# Varying a minibinder against a nuclear transport factor 2 family protein

The target, a nuclear transport factor 2 family protein from Pseudomonadota: MSEEQAISAVVHLYVDGMAFANEGALRKAFHPSASIVGNSGDAVEWLTRDAFIASIVREGAAPPDAQPLMEVEMVHITGDVASVKVIDEFAGARYSDYLSLLKVDGRWLIVNKVWHRHG

The starting minibinder, 70 residues long: MEFKSLEEALEFLNELARELPGDDPESKEEKRALFKKYYDSYKGKGEAAQRRVAVYGAVKLDLDLAEVLQ

The site is a largely helical surface near the target's N-terminus, with loops alongside. Binder helix 3 lies across it: R51 forms a salt bridge with target D16, R52 rests on target F20, V55 meets target H12 and D16, and V59 sits against target G24, A25 and K28. In the following loop, binder D62 pairs with that lysine, and L65 of helix 4 covers target A9 and L13.

All structures and binding outcomes here are computed, not measured. Each variant is made from the best design so far, the template, and compared with it.

## Helix 1 and the target's loops

The first variant, F12K with N14D, is predicted to bind much more tightly. Neither helix 1 position holds a steady target contact before or after. Elsewhere, binder R51 gains a hydrogen bond to the backbone of target P68 and packing against target M70, while binder L69 settles onto target A9. The effect seems indirect and cannot be assigned to either change alone. This becomes the template.

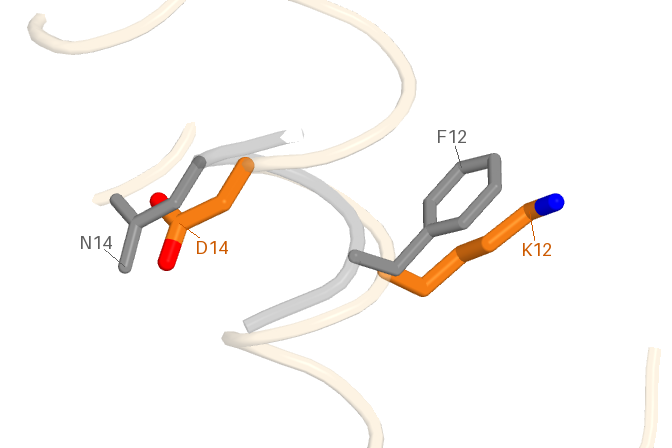
F12K and N14D, with old side chains gray and new ones orange; target residues, blue in close-ups, are too distant to appear here. These views use one predicted model apiece and draw its polar contacts as dashes; the discussion ignores those that don't recur across predictions.

R52L with Y56Q is predicted to be strongly deleterious. In the template, R52 lies against target F20 and hydrogen-bonds to the backbone of target P64, while Y56 only grazes target N22. The variant cannot be placed reliably. Leucine could cover an aromatic ring but has no side-chain donor for a backbone carbonyl, which may contribute. The template stays.

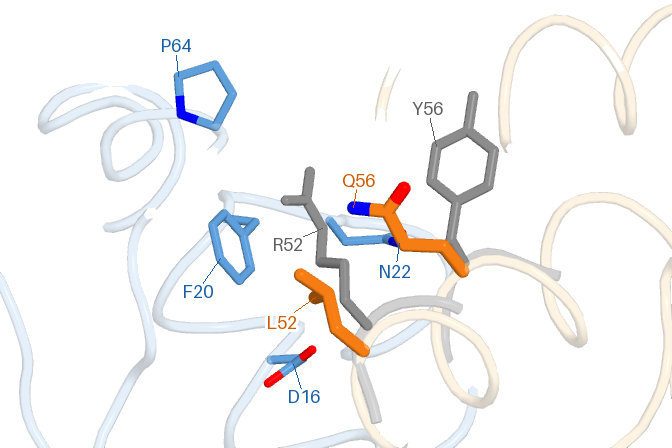
R52L and Y56Q laid onto the template's pose, with target D16, F20, N22 and P64.

The variant carrying L6I and E30L outperforms the template in silico. Binder L6 only brushes target P64, whereas I6 packs against it, a reasonable match of branched hydrocarbon and proline ring. Binder R52 also gains a backbone hydrogen bond to target D16. Position 30 has no steady contact in either form, though it could act through the fold. Both changes are carried forward.

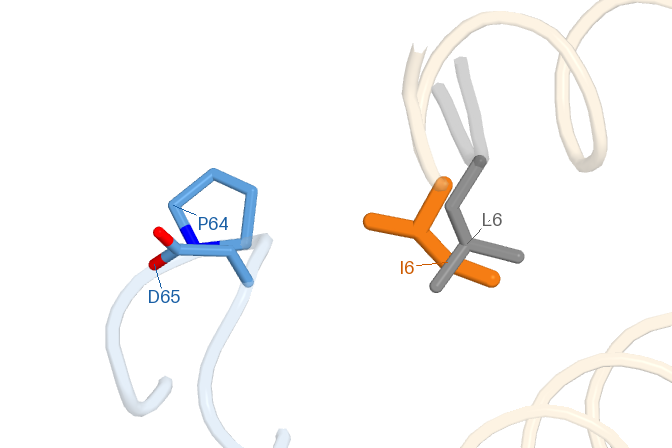
L6I beside target P64 and D65.

## Helix 3 across the target's helical face

Combining R51Y, E67Y and L69F is expected to give a much weaker binder. Tyrosine 51 still meets target H12 but gives up the salt bridge to D16, the hydrogen bond to P68 and the packing on M70. Binder R52 loses its backbone bond to target D16 too. Binder F69 keeps target A9 but not H12, and position 67 loses its faint touch on target M1. The arginine is the likeliest cause, although it is not isolated. None of these changes is kept.

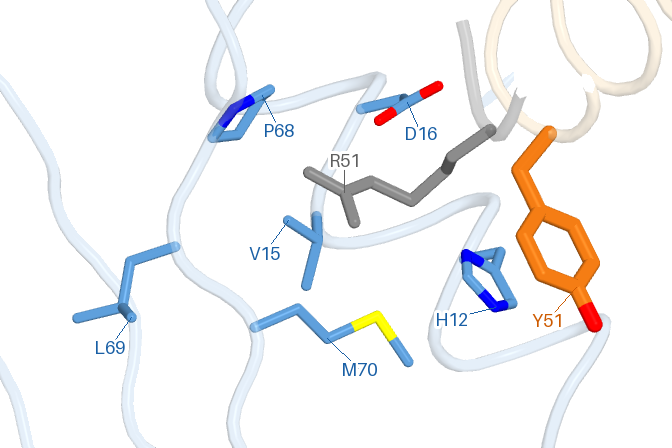
R51Y among target H12, D16, P68 and M70.

A48P with V55L underperforms badly in silico. In the template, A48 contacts target Q67 and V55 fits against target H12, L13 and D16; the variant has no dependable binding mode. Proline may disturb helix 3, or leucine may be too long for the valine's space. Both are dropped.

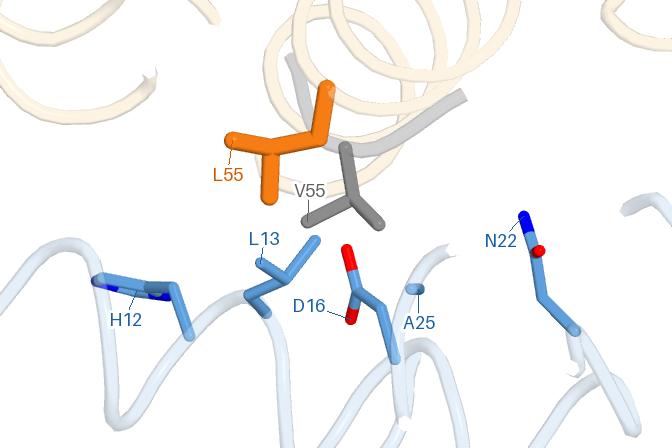
V55L with target H12, L13, D16, N22 and A25.

With V59L, E67R and Q70M, the design is predicted to bind far more weakly. Binder L59 trades target G24 for L13, while the D62 salt bridge to target K28 and the R52 backbone bond to target D16 disappear. Positions 67 and 70 meet target M1 much as before, so I suspect the larger leucine displaces helix 3. The template is unchanged.

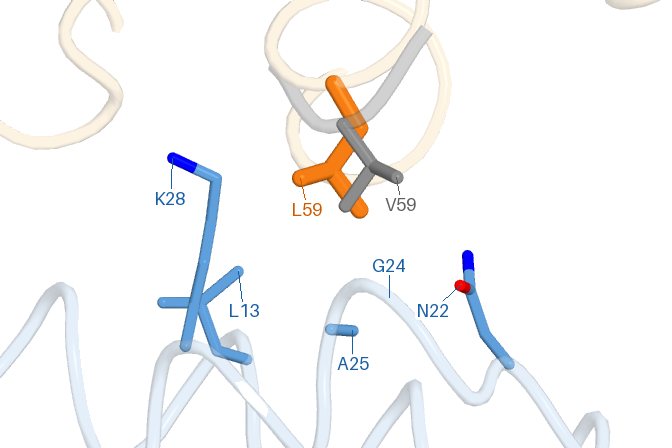
V59L near target L13, G24, A25 and K28.

## Helix 4 and the contacts around target H12

D62Y with A66Y is predicted to be highly deleterious. Binder D62 pairs with target K28 in the template, and A66 tucks against target M1 and A6. No convincing complex emerges for the variant. Losing a charge pair and crowding a small residue's space are both plausible causes, and neither change is retained.

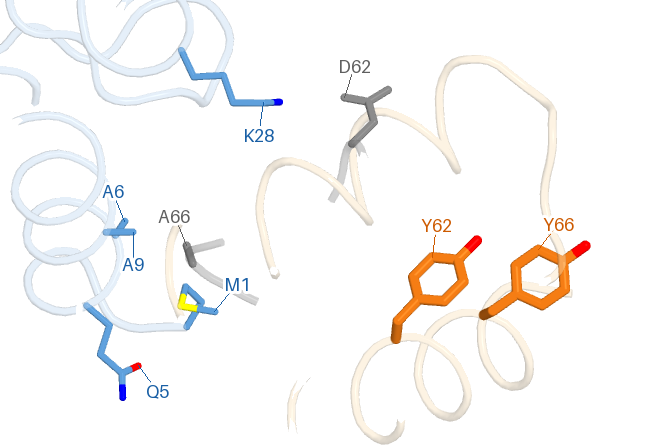
D62Y and A66Y superposed on the template's pose, with target M1, Q5, A6, A9 and K28.

The I6E, L69F variant is expected to be a far weaker binder. It puts a carboxylate where isoleucine covers target P64, and a rigid ring where leucine meets target A9 and H12. Either could spoil the packing, but the variant's placement is too uncertain to show how. It is set aside.

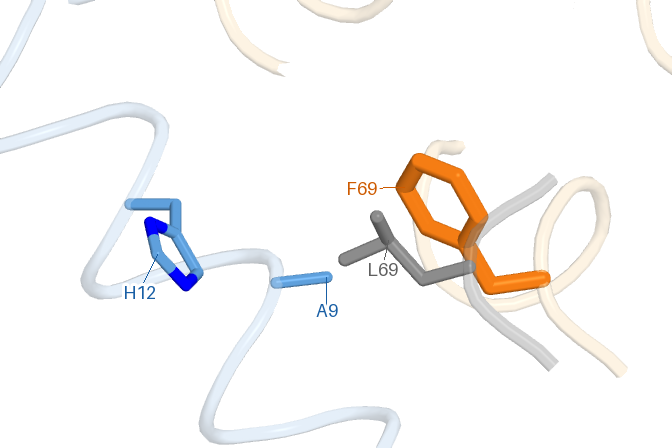
L69F next to target A9 and H12.

K37E with L65I underperforms in silico. Binder I65 touches target A9 and L13 just as leucine does, and position 37 has no stable contact either way. The contacts do not explain the loss, and the template stands.

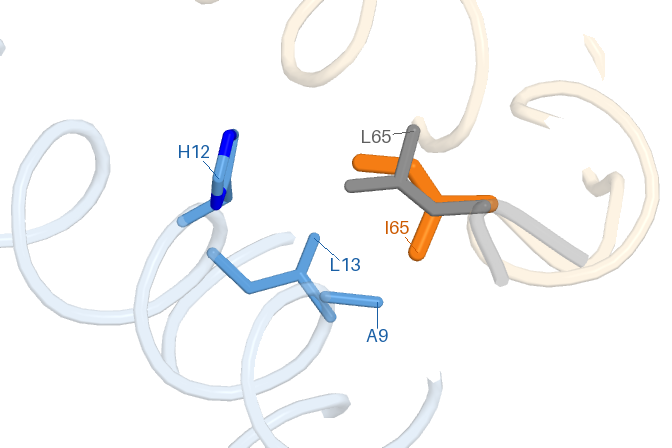
L65I with target A9, H12 and L13.

Pairing I6E with R51Y is predicted to weaken binding greatly. The changes replace the hydrocarbon on target P64 and the arginine linking target H12, D16, P68 and M70, and no reliable pose results. Both have appeared in other poor variants, but never alone, so their shares remain unknown. Neither is adopted.

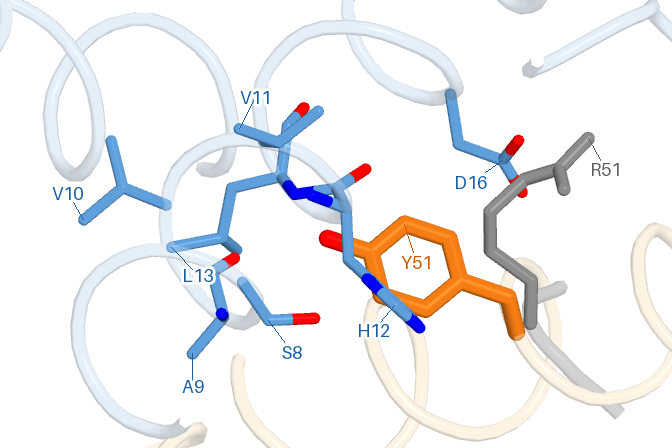
R51Y overlaid on the template's pose, near target A9, H12, L13 and D16.

## The flanks of helix 3

A48L with L63A is predicted to bind much more weakly. In the template, A48 sits against target Q67 and L63 skims target K28; the variant's position is unresolved. As with proline, position 48 may lack room for more than a methyl group, though L63 could also support the binder's own loop. The variant is discarded.

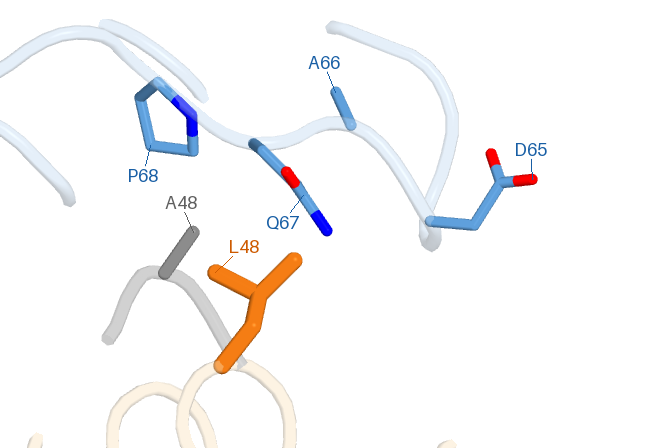
A48L beside target D65, A66, Q67 and P68.

R52V together with Q70L falls far below the template in silico. Binder R52 engages target D16, F20 and P64, and Q70 rests on target M1, but their replacements yield no trustworthy complex. Valine, like leucine earlier, lacks arginine's reach and side-chain donors, which may explain both results at position 52. The template is retained.

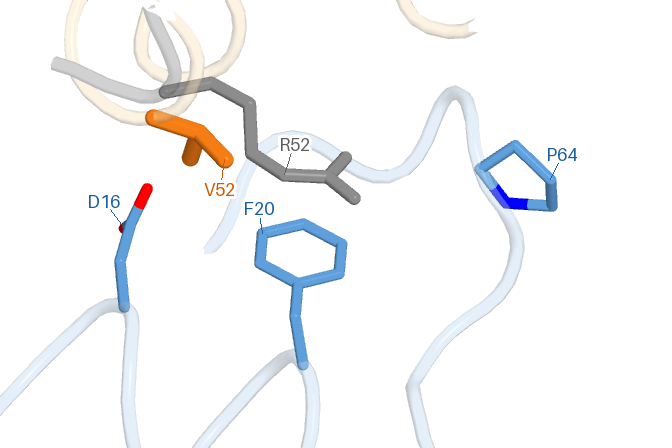
R52V placed on the template's pose, with target D16, F20 and P64.

## The binder's ends

I6F with L69K is predicted to be strongly deleterious. Binder F6 makes only glancing contact with target P64, so extra bulk buys no extra packing. Binder K69 hydrogen-bonds to target H12 but gives up leucine's packing on A9 and H12, probably a poor trade where water competes for the bond. Neither change goes forward.

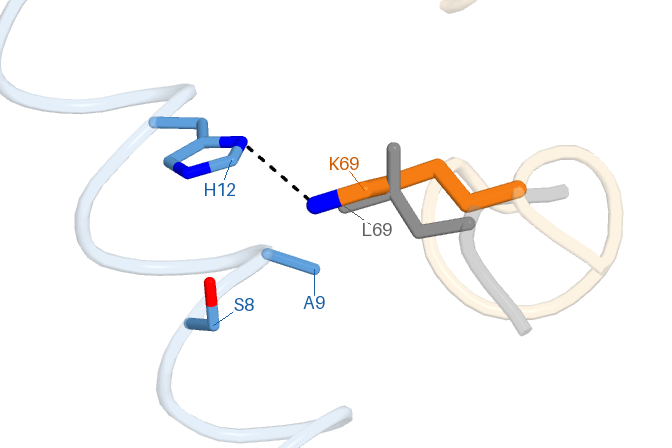
L69K near target S8, A9 and H12.

E67I and Q70V together are expected to make a much weaker binder. Both positions let go of target M1, and V70 only grazes target Q5. Binder L65 picks up target H12 and binder L69 picks up target S8, but R52 loses its backbone bond to target D16. The new packing may reflect a shifted binder rather than a better fit. The template stays.

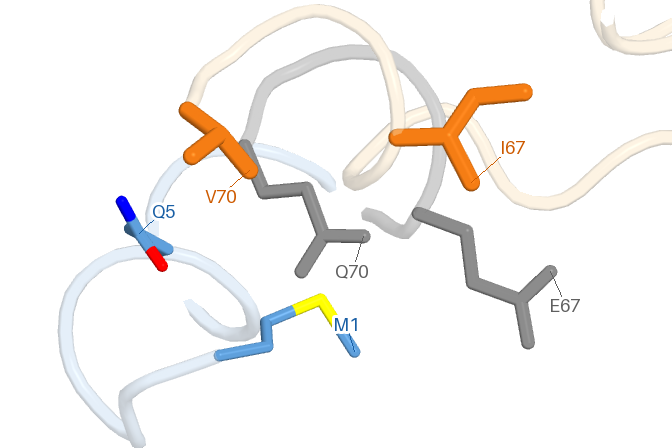
E67I and Q70V with target M1 and Q5.

The E7F, A66W variant underperforms by a wide margin in silico. Position 7 lies against target P64 with either side chain. Binder W66 keeps target M1, loses A6 and reaches A9 and R107. As with tyrosine, a large ring may keep helix 4 from seating closely. Both changes are left behind.

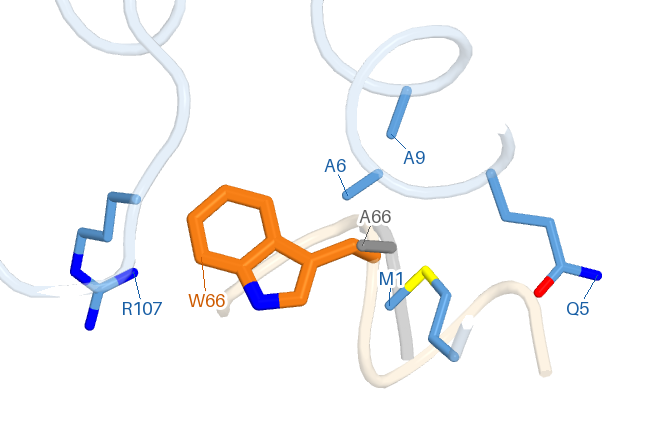
A66W among target M1, Q5, A6, A9 and R107.

## The D16 contact and the supporting helices

R51L with E67L is predicted to bind far more weakly. Of the arginine's target partners, L51 keeps only H12. Binder V55 also comes off target H12 and L13, and R52 loses its backbone bond to target D16. Position 67 still just brushes target M1, which points to the missing arginine as the main cause. The template is kept.

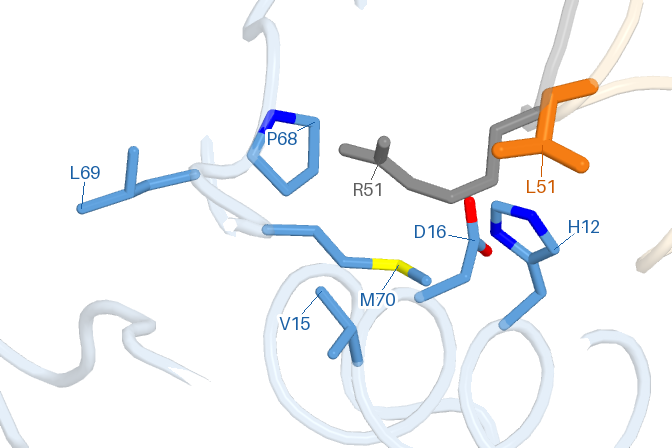
R51L with target H12, D16, P68 and M70.

The combination of L34Y, F35L and K36R is predicted to be beneficial. None of these helix 2 positions touches the target steadily, before or after, so the contacts offer no explanation; altered packing within the binder is one possibility. All three are carried forward.

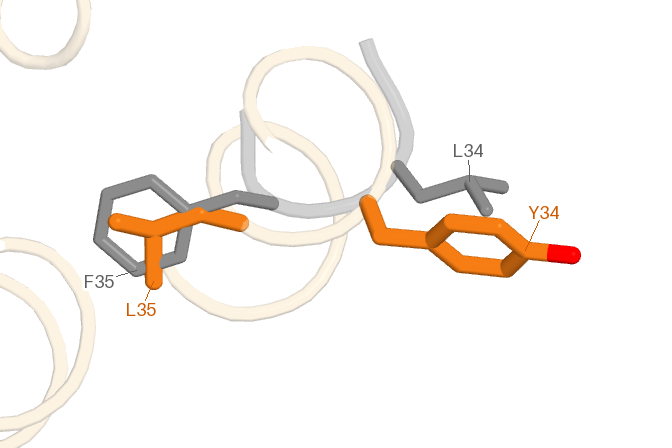
L34Y and F35L, with no target residue near enough to draw.

## What this target wants

The best design carries L6I, F12K, N14D, E30L, L34Y, F35L and K36R. Its interface is modelled with confidence, and it is predicted to bind much more tightly than the start.

Its sequence: MEFKSIEEALEKLDELARELPGDDPESKELKRAYLRKYYDSYKGKGEAAQRRVAVYGAVKLDLDLAEVLQ

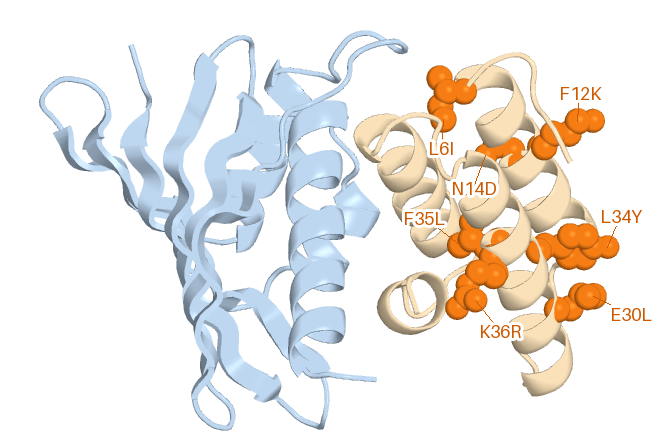
The final complex, target pale blue and binder pale orange, with side chains that differ from the start as orange spheres.

The predictions favor keeping arginines at binder positions 51 and 52, where they combine packing with polar bonds. R51 pairs with target D16 and bonds to the P68 backbone, while R52 covers target F20 and bonds to the P64 backbone. They also favor an acidic residue at 62 opposite target K28.

Around these, the models prefer modest nonpolar side chains: alanine at binder 48 and 66, valine at 55 and 59, and leucine at 65 and 69 over target A9, H12 and L13. Because the changes come in groups, each preference is an inference. The predictions argue against enlarging the small residues, replacing the arginines with hydrophobic ones, or putting charge at 6 or 69. The predicted gains all come from changes in helices 1 and 2, mostly away from the target, with the main binding face left intact.